Student: The target is the coat protein from Fiersviridae: MPLFGNVVINDGATTPVAHTFSPVKIDGDVATYADRSSGVPSKYLLLTAANRDPSGGNGQVSRITFSISCPVVADGTDPTVKAGTVIRSAKFDCTFLLPVSSTLQERKDLRAYVKNYLASSDVTAIVENLEHVY

The starting design is an 83-residue minibinder: SHMTEEEKIEKMVQDHTNLIENALDHHDYLRAKGASKEELKNYQWYIKKYLVVFEAYAEEHGREEALRKIEEYKRQLQERKNQ

The predicted pose of the binder on its target:
């Protein structure tokens, strides 16, 4: 059972920098973490993790979701937008849909495929360079 | 800085408040500029998460007036979701 504690994740800088996402709150099934190192709420990086059990006890699928969001904050050069406003966020969302009947090995394999595909050069090109598969 | 602990808390409450109010205004700006329902839904999700962060801070420091204001912001966010 993972503890509601710090989550340390490296960024993508040339020399990766560790970011600590510390606990904010568990609200229902959702754990929220934030990297608050900036000291400015609009600049916080957010991480969420949720495990929603199947409804009714005999439900078919566990729903597990993760998100990471990285805000972009206005610097005041655009007069229509106040400095400090979050104007957009880069966001990652994922959902695992895991049948109640799935084996441990099936779940291990799915997680490993996601991890390894995200680490691949194809995903690097798609995400970082906004390239297309063809 | 030479800020007291109370002054630091009040500043942080104000910073969270400004974040939420600016985000609600920016949501309306995006709608007026023709943002898609998906873009607006994504921005609303973001506002909700920053409300969770603000609420946790207000609870930690016993800021009852801020908690009442957060409930008002949740209602304002819900109104936007219903549009």
């Amino acid at each position: 059972m993972p503890l509601f504690g710090n989550v340390v994740i490296n960024d993508g800088a040339t020399t990766p920098v560790a970011h600590t996402f510390s606990p904010v709150k568990i609200d229902g099934d959702v754990a929220t973490y934030a990297d608050r190192s900036s000291g400015v709420p609009s600049k916080y990086l957010l991480l969420t993790a949720a495990n929603r059990d199947p409804s009714g006890g005999n439900g078919q699928v566990s729903r597990i979701t993760f998100s990471i969001s990285c805000p972009v904050v206005a610097d005041g050069t655009d007069p229509t937008v106040k400095a400090g406003t979050v104007i957009r966020s880069a966001k990652f969302d994922c959902t695992f849909l895991l049948p109640v009947s799935s084996t441990l090995q099936e779940r291990k394999d799915l997680r490993a495929y996601v991890k390894n595909y995200l680490a691949s050069s194809d995903v690097t090109a798609i995400v970082e360079n906004l390239e297309h598969v063809y | 800085s030479h800020m007291t602990e109370e002054e630091k808390i009040e500043k942080m409450v104000q910073d969270h408040t400004n974040l939420i109010e600016n985000a609600l205004d920016h949501h309306d700006y995006l709608r007026a500029k023709g943002a898609s329902k998906e873009e607006l839904k994504n921005y609303q999700w973001y506002i909700k998460k920053y409300l969770v962060v603000f609420e946790a801070y207000a609870e930690e420091h016993g800021r009852e007036e801020a908690l009442r204001k957060i409930e008002e912001y949740k209602r304002q966010l819900q109104e936007r979701k219903n549009q």

How does it sit?

Tutor: Every structure here, like the effect of every substitution, is computed rather than measured. On binder helix 1, Met12, Asp15, His16 and Leu19 surround the target's Pro41, while Asn22 and His26 meet the target loop around Thr85. Helix 2 crosses the target's strands, with Asn42 and Trp45 at target Lys91, Val53 and Ala56 against target Val24, and Glu55 and Glu59 forming salt bridges with target Lys25.

Student: Is predicted binding lower or higher with tyrosine in place of the binder's His26 and lysine in place of Tyr29?

Tutor: Higher, and this becomes the baseline. Tyr26 keeps histidine's contacts with target Val81, Thr85 and Ile87, offering that largely nonpolar patch a bigger ring. Lys29 hydrogen-bonds to the backbone of target Thr80, which Tyr29 only grazed. Either substitution could be responsible.

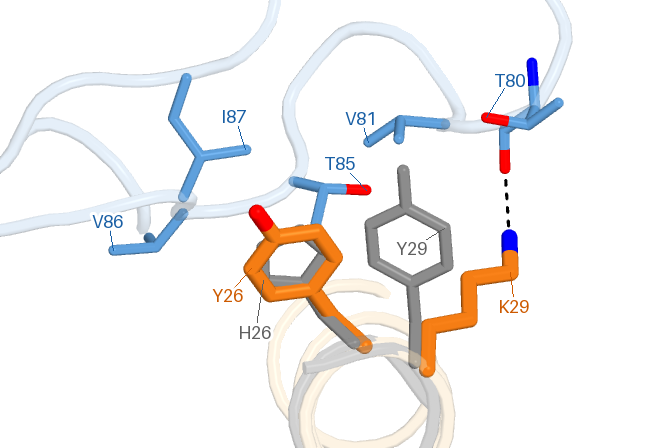
Tyrosine in place of His26 and lysine in place of Tyr29 near target Thr80, Val81 and Ile87, with old side chains gray, new ones orange and target residues blue. Throughout, dashed lines are the polar contacts of just the one model drawn; a bond that most other predictions lack is treated as absent in the text.

Student: Do tryptophan in place of Asp15, tyrosine in place of Leu19 and threonine in place of Glu59 improve complementarity?

Tutor: No, predicted binding worsens greatly. Both rings keep the old contacts and add target Val40, but Thr59 loses the salt bridge to target Lys25. That loss, or crowding by the rings, may outweigh the added contact.

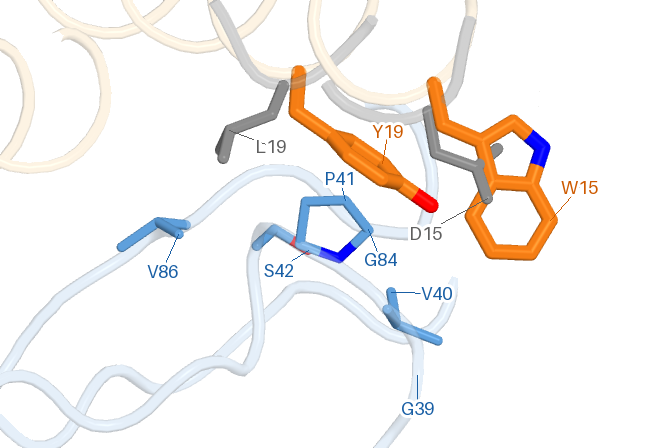
Tryptophan in place of Asp15 and tyrosine in place of Leu19, near target Val40, Pro41 and Ser42.

Student: Is the variant with tryptophan in place of Tyr43 stronger, weaker or unchanged?

Tutor: Essentially unchanged, as modelled, so Tyr43 stays. A hydrogen bond to the backbone of target Val86 gives way to packing against Val86, Ile87 and Arg88, apparently an even trade.

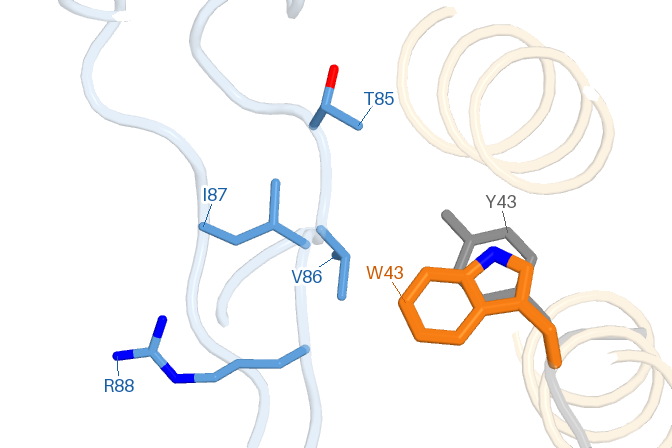
Tryptophan in place of Tyr43, beside target Val86, Ile87 and Arg88.

Student: Does isoleucine in place of Val52 lose or gain affinity?

Tutor: Neither, by prediction, and Val52 stays. Both rest against target Lys25, and the extra carbon finds no new partner.

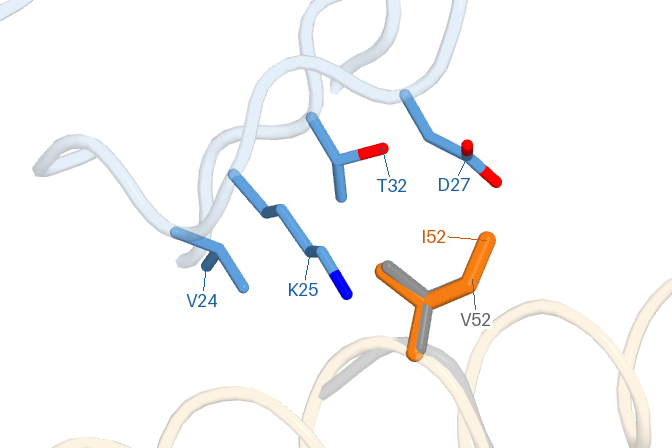
Isoleucine in place of Val52, beside target Lys25.

Student: Do leucine in place of Met12 and arginine in place of Trp45 improve or worsen binding?

Tutor: They worsen predicted binding. Leu12 still touches target Pro41. Trp45 lay against target Ser67 and Lys91, whereas arginine puts a positive charge beside that lysine. Repulsion is plausible, though neither substitution is isolated.

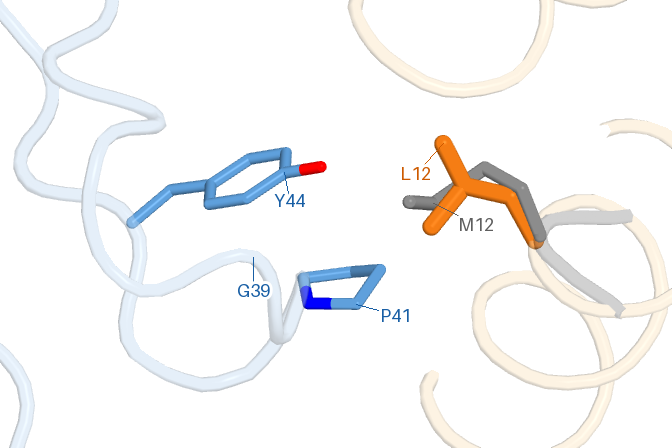
Leucine in place of Met12, near target Pro41 and Tyr44.

Student: What is your estimate for glutamate in place of Met12, phenylalanine in place of His16 and glutamine in place of Lys49?

Tutor: They are expected to weaken binding. Positions 12 and 16 still touch target Pro41, Glu12 adds a hydrogen bond to target Tyr44, and position 49 shifts from target Thr48 to Leu46. These contacts don't explain the decline.

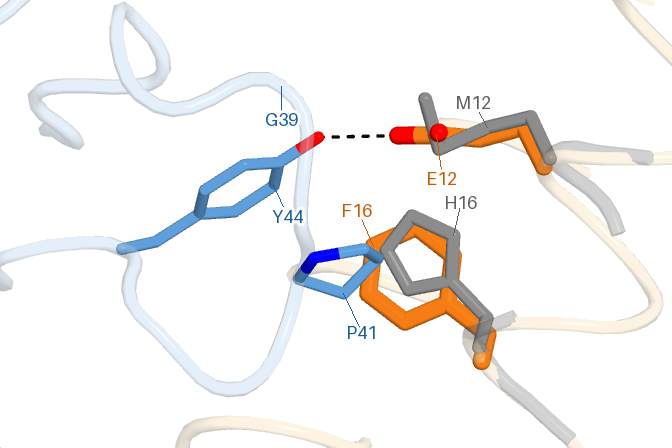
Glutamate in place of Met12 and phenylalanine in place of His16, near target Pro41 and Tyr44.

Student: Is binding lower or higher with lysine in place of Glu59?

Tutor: Lower, in the prediction. The salt bridge with target Lys25 becomes a meeting of two positive charges. As the only substitution, it suggests that this end of helix 2 benefits from an acid.

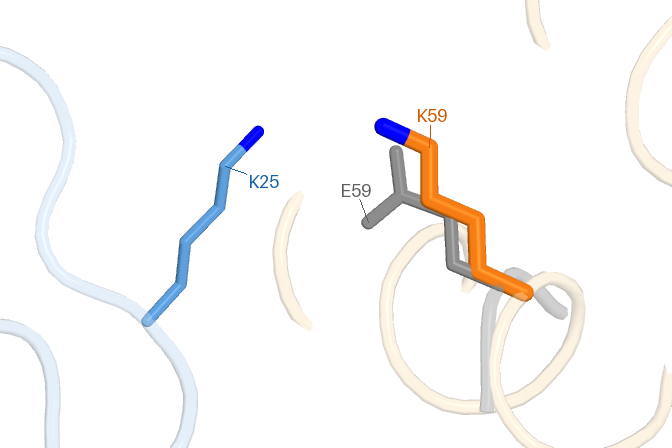
Lysine in place of Glu59, beside target Lys25.

Student: Does valine in place of Leu19 improve the fit?

Tutor: Yes, predicted binding improves, and Val19 joins the baseline. It touches target Pro41 and Ser42 just as leucine did. Binder Tyr43, Trp45 and Tyr46 gain packing against target Val86, Ser69 and Pro71 respectively, while binder Tyr50 leaves target Leu46. The shorter side chain may let the helices settle differently.

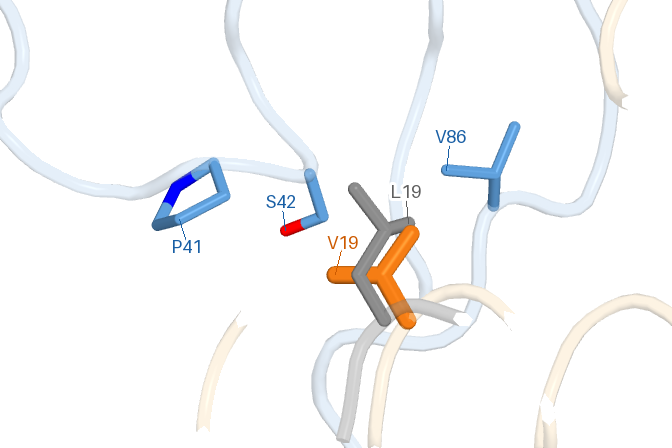
Valine in place of Leu19, beside target Pro41 and Ser42.

Student: How would you class glutamate in place of Asn42 with methionine in place of Lys49: stronger, weaker or no change?

Tutor: No real change is predicted, so the baseline stands. Asn42, which now hydrogen-bonds to the backbone of target Ser89, gives way to a glutamate bridging to target Lys91. Met49 keeps target Thr48 and adds Thr32 and Leu46. Binder Tyr46 loses contacts, however, perhaps offsetting these gains.

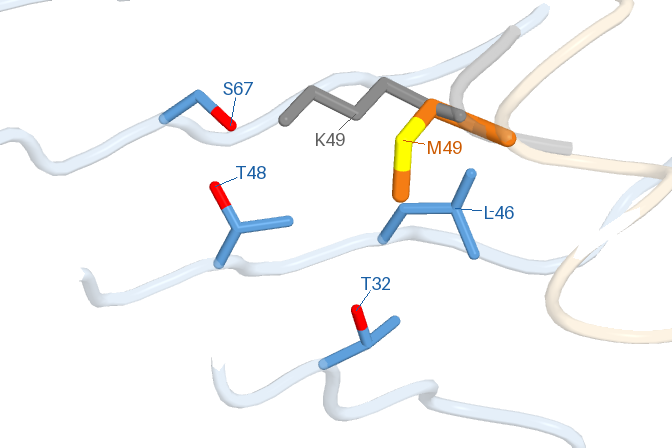
Methionine in place of Lys49, near target Thr32, Leu46 and Thr48.

Student: Is affinity lost or gained with tryptophan in place of Asn22, isoleucine in place of Val53 and threonine in place of Glu59?

Tutor: Predicted affinity is lost. Trp22 reaches beyond target Thr85 to Lys82 and Gly84, and Ile53 adds target Val24. But Thr59 cannot bridge to target Lys25, and binder Ala56 loses its contacts, so that end of helix 2 may be loosening.

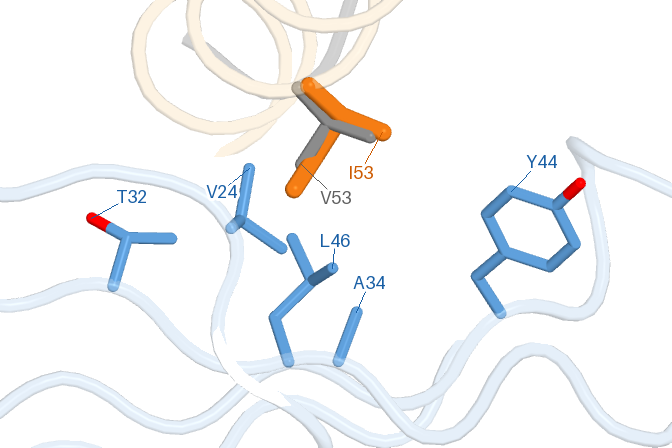
Isoleucine in place of Val53, near target Val24, Tyr44 and Leu46.

Student: Does glutamate in place of Asn42, alone, improve or worsen binding?

Tutor: Neither; it looks neutral as modelled, and the baseline stands. The salt bridge to target Lys91 again replaces the bond to Ser89, and binder Tyr46 leaves target Pro71. An exposed charge pair competes with water, which may limit its worth.

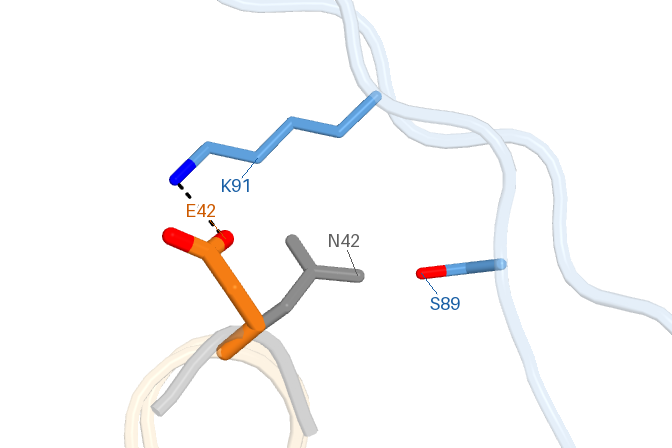
Glutamate in place of Asn42, near target Ser89 and Lys91.

Student: Would tyrosine in place of Lys29, tryptophan in place of Tyr43 and lysine in place of Ala56 strengthen, weaken or preserve binding?

Tutor: Weaken it greatly, by this prediction. The binder cannot be placed reliably, so its new contacts are unknown. The old residues bonded to the target backbone at Thr80 and Val86 and touched Val24 and Lys25. Trp43 alone was neutral earlier, which casts suspicion on losing Lys29 or setting Lys56 near target Lys25.

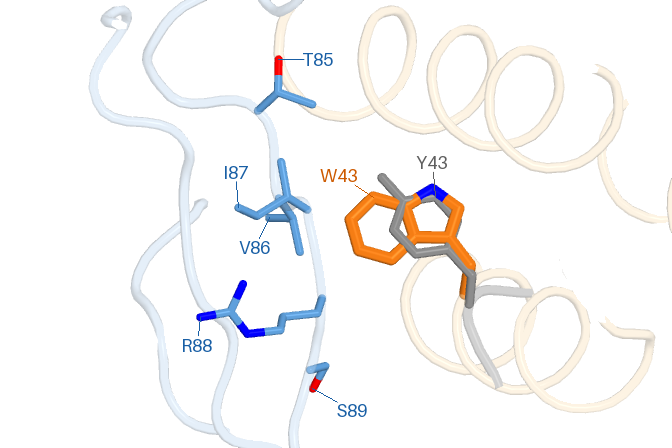
Tryptophan in place of Tyr43, overlaid on the baseline's pose near target Val86, Ile87 and Arg88.

Student: Is binding lower or higher with tyrosine in place of His16 and glutamate in place of Asp25?

Tutor: Lower, as computed. Tyr16 keeps target Pro41 and adds Tyr44, while Glu25 forms a salt bridge with target Lys82 where aspartate had no lasting partner. The contacts look favorable and leave the result unexplained.

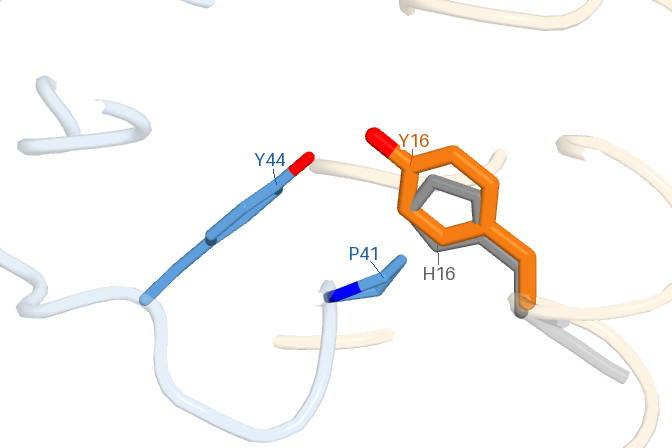
Tyrosine in place of His16, beside target Pro41 and Tyr44.

Student: Is complementarity improved by glutamate in place of Asp25, glutamate in place of Asn42 and isoleucine in place of Tyr50?

Tutor: Yes, predicted binding improves, and all three enter the baseline. Glu25, one carbon longer than aspartate, reaches target Lys82. Glu42 trades target Ser89 for Lys91, though it also nears the negative Asp93. Tyr50 leaned on target Pro41, whereas Ile50 only brushes Pro41 and Tyr44, and binder Tyr46 shifts onto target Leu46. Glu42 alone was neutral, so the gain probably needs at least one of its companions.

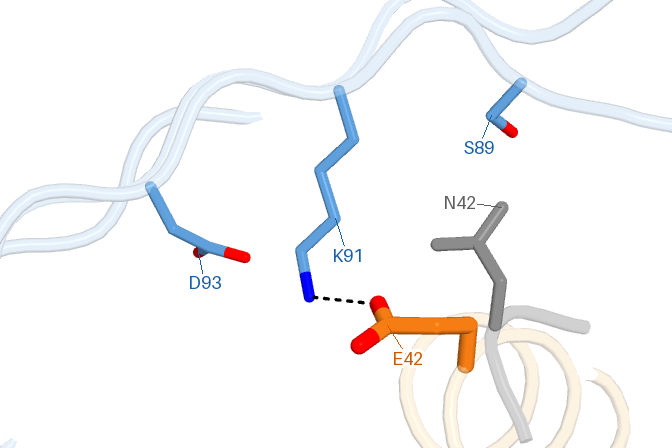
Glutamate in place of Asn42, near target Ser89, Lys91 and Asp93.

Student: Where do glutamate in place of Lys29 and serine in place of Glu42 fall: stronger, weaker or unchanged?

Tutor: The predicted binder is weaker. Both the backbone bond to target Thr80 and the salt bridge to target Lys91 disappear. Glutamate cannot donate a hydrogen bond as lysine does, and serine is short and uncharged, so either loss may matter.

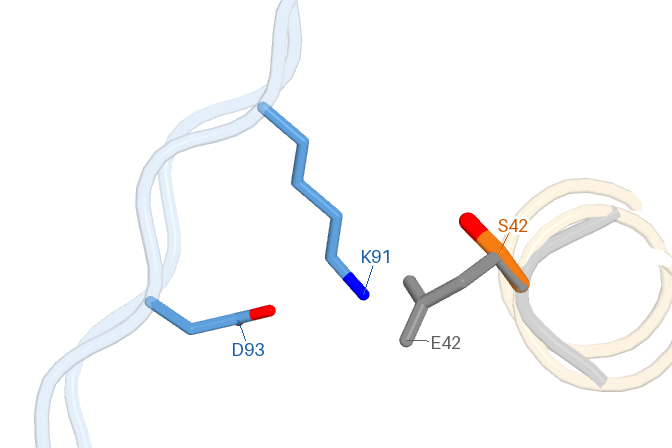
Serine in place of Glu42, near target Lys91 and Asp93.

Student: Does the variant with phenylalanine in place of Asp15, tryptophan in place of Asn22 and valine in place of Tyr43 lose or gain affinity?

Tutor: It loses a great deal of predicted affinity, and no trustworthy arrangement emerges. Asp15 touched target Pro41, Asn22 met target Lys82 and Thr85, and Tyr43 bonded to the backbone of target Val86. Valine's side chain cannot make that bond, and the rings may crowd helix 1's face, but this is conjecture.

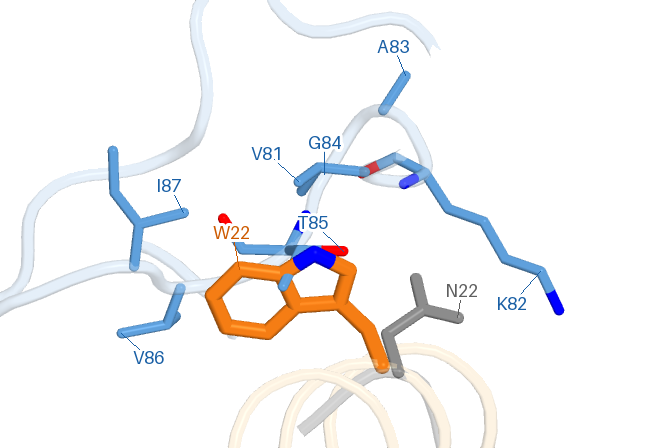
Tryptophan in place of Asn22, overlaid on the baseline's pose near target Lys82 and Thr85.

Student: Do glutamine in place of Glu42 and methionine in place of Ala56 help or harm binding?

Tutor: They harm it, as modelled. Gln42 bonds to the backbone of target Ser89 and touches Lys91, but without a salt bridge. Met56 keeps target Val24 and adds Lys25. The missing charge or the added bulk could be the cost.

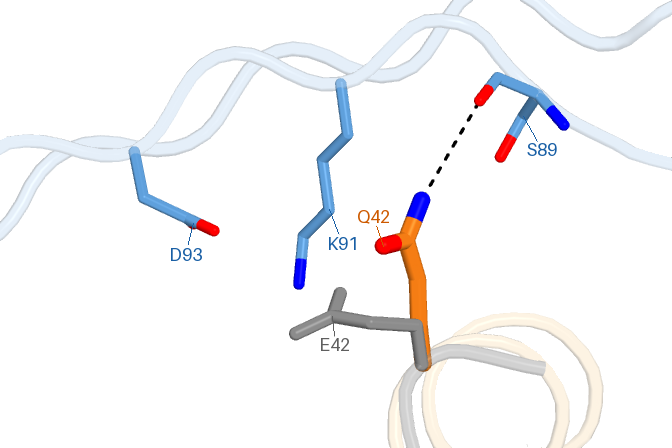
Glutamine in place of Glu42, near target Ser89, Lys91 and Asp93.

Student: What do you expect of asparagine in place of Asp15, glutamine in place of Asn22 and leucine in place of Ala56?

Tutor: Much weaker binding, by this prediction. Asn15 and Leu56 retain target Pro41 and Val24 respectively, but Gln22 only skims the loop where asparagine rested. The salt bridges from Glu25 to target Lys82 and from Glu59 to target Lys25 both vanish, suggesting that the longer side chains displace the binder.

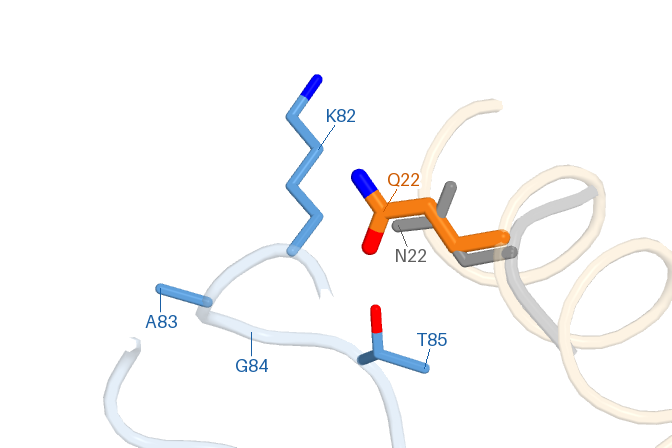
Glutamine in place of Asn22, beside the target loop from Lys82 to Thr85.

Student: Which design comes out best overall?

Tutor: The one carrying Val19, Glu25, Tyr26, Lys29, Glu42 and Ile50. Its predicted binding is far better than the starting design's, and its interface is modelled with confidence.

Its sequence is: SHMTEEEKIEKMVQDHTNVIENALEYHDKLRAKGASKEELKEYQWYIKKILVVFEAYAEEHGREEALRKIEEYKRQLQERKNQ

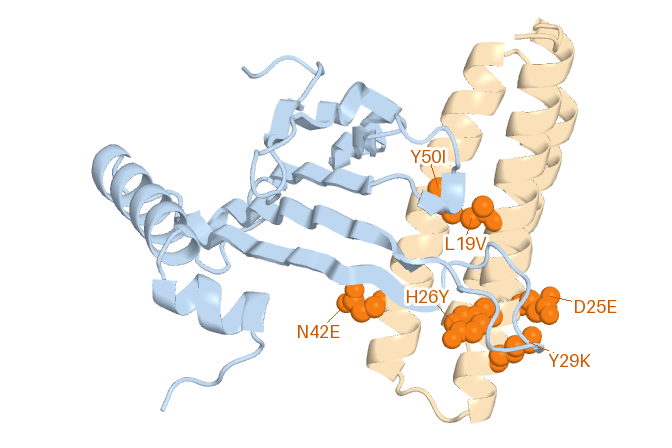
The whole final complex, with the target pale blue, the binder pale orange and side chains that differ from the start as orange spheres.

Student: What does this target want from a binder?

Tutor: The predictions favor acids facing its lysines: Glu55 and Glu59 at target Lys25, Glu25 at Lys82 and Glu42 at Lys91. The evidence is clearest for Glu59, while Glu25 and Glu42 improve the design only as a group with Ile50.

Around target Pro41, they favor a compact Val19 alongside Met12, Asp15 and His16. Along the target stretch from Thr80 to Ile87, they favor a short Asn22, the aromatic Tyr26 together with the hydrogen-bond donor Lys29, and an aromatic residue at 43. Over the strands, the best design keeps Trp45 and Tyr46, with small nonpolar residues at 52, 53 and 56.

They disfavor positive charge beside the target's lysines and giving up Glu59. Variants with larger side chains at binder positions 15, 16, 22 or 56 also fare worse, though always with other substitutions present. Extra contact alone is a poor guide here: the predictions favor a fit that leaves the salt bridges in place.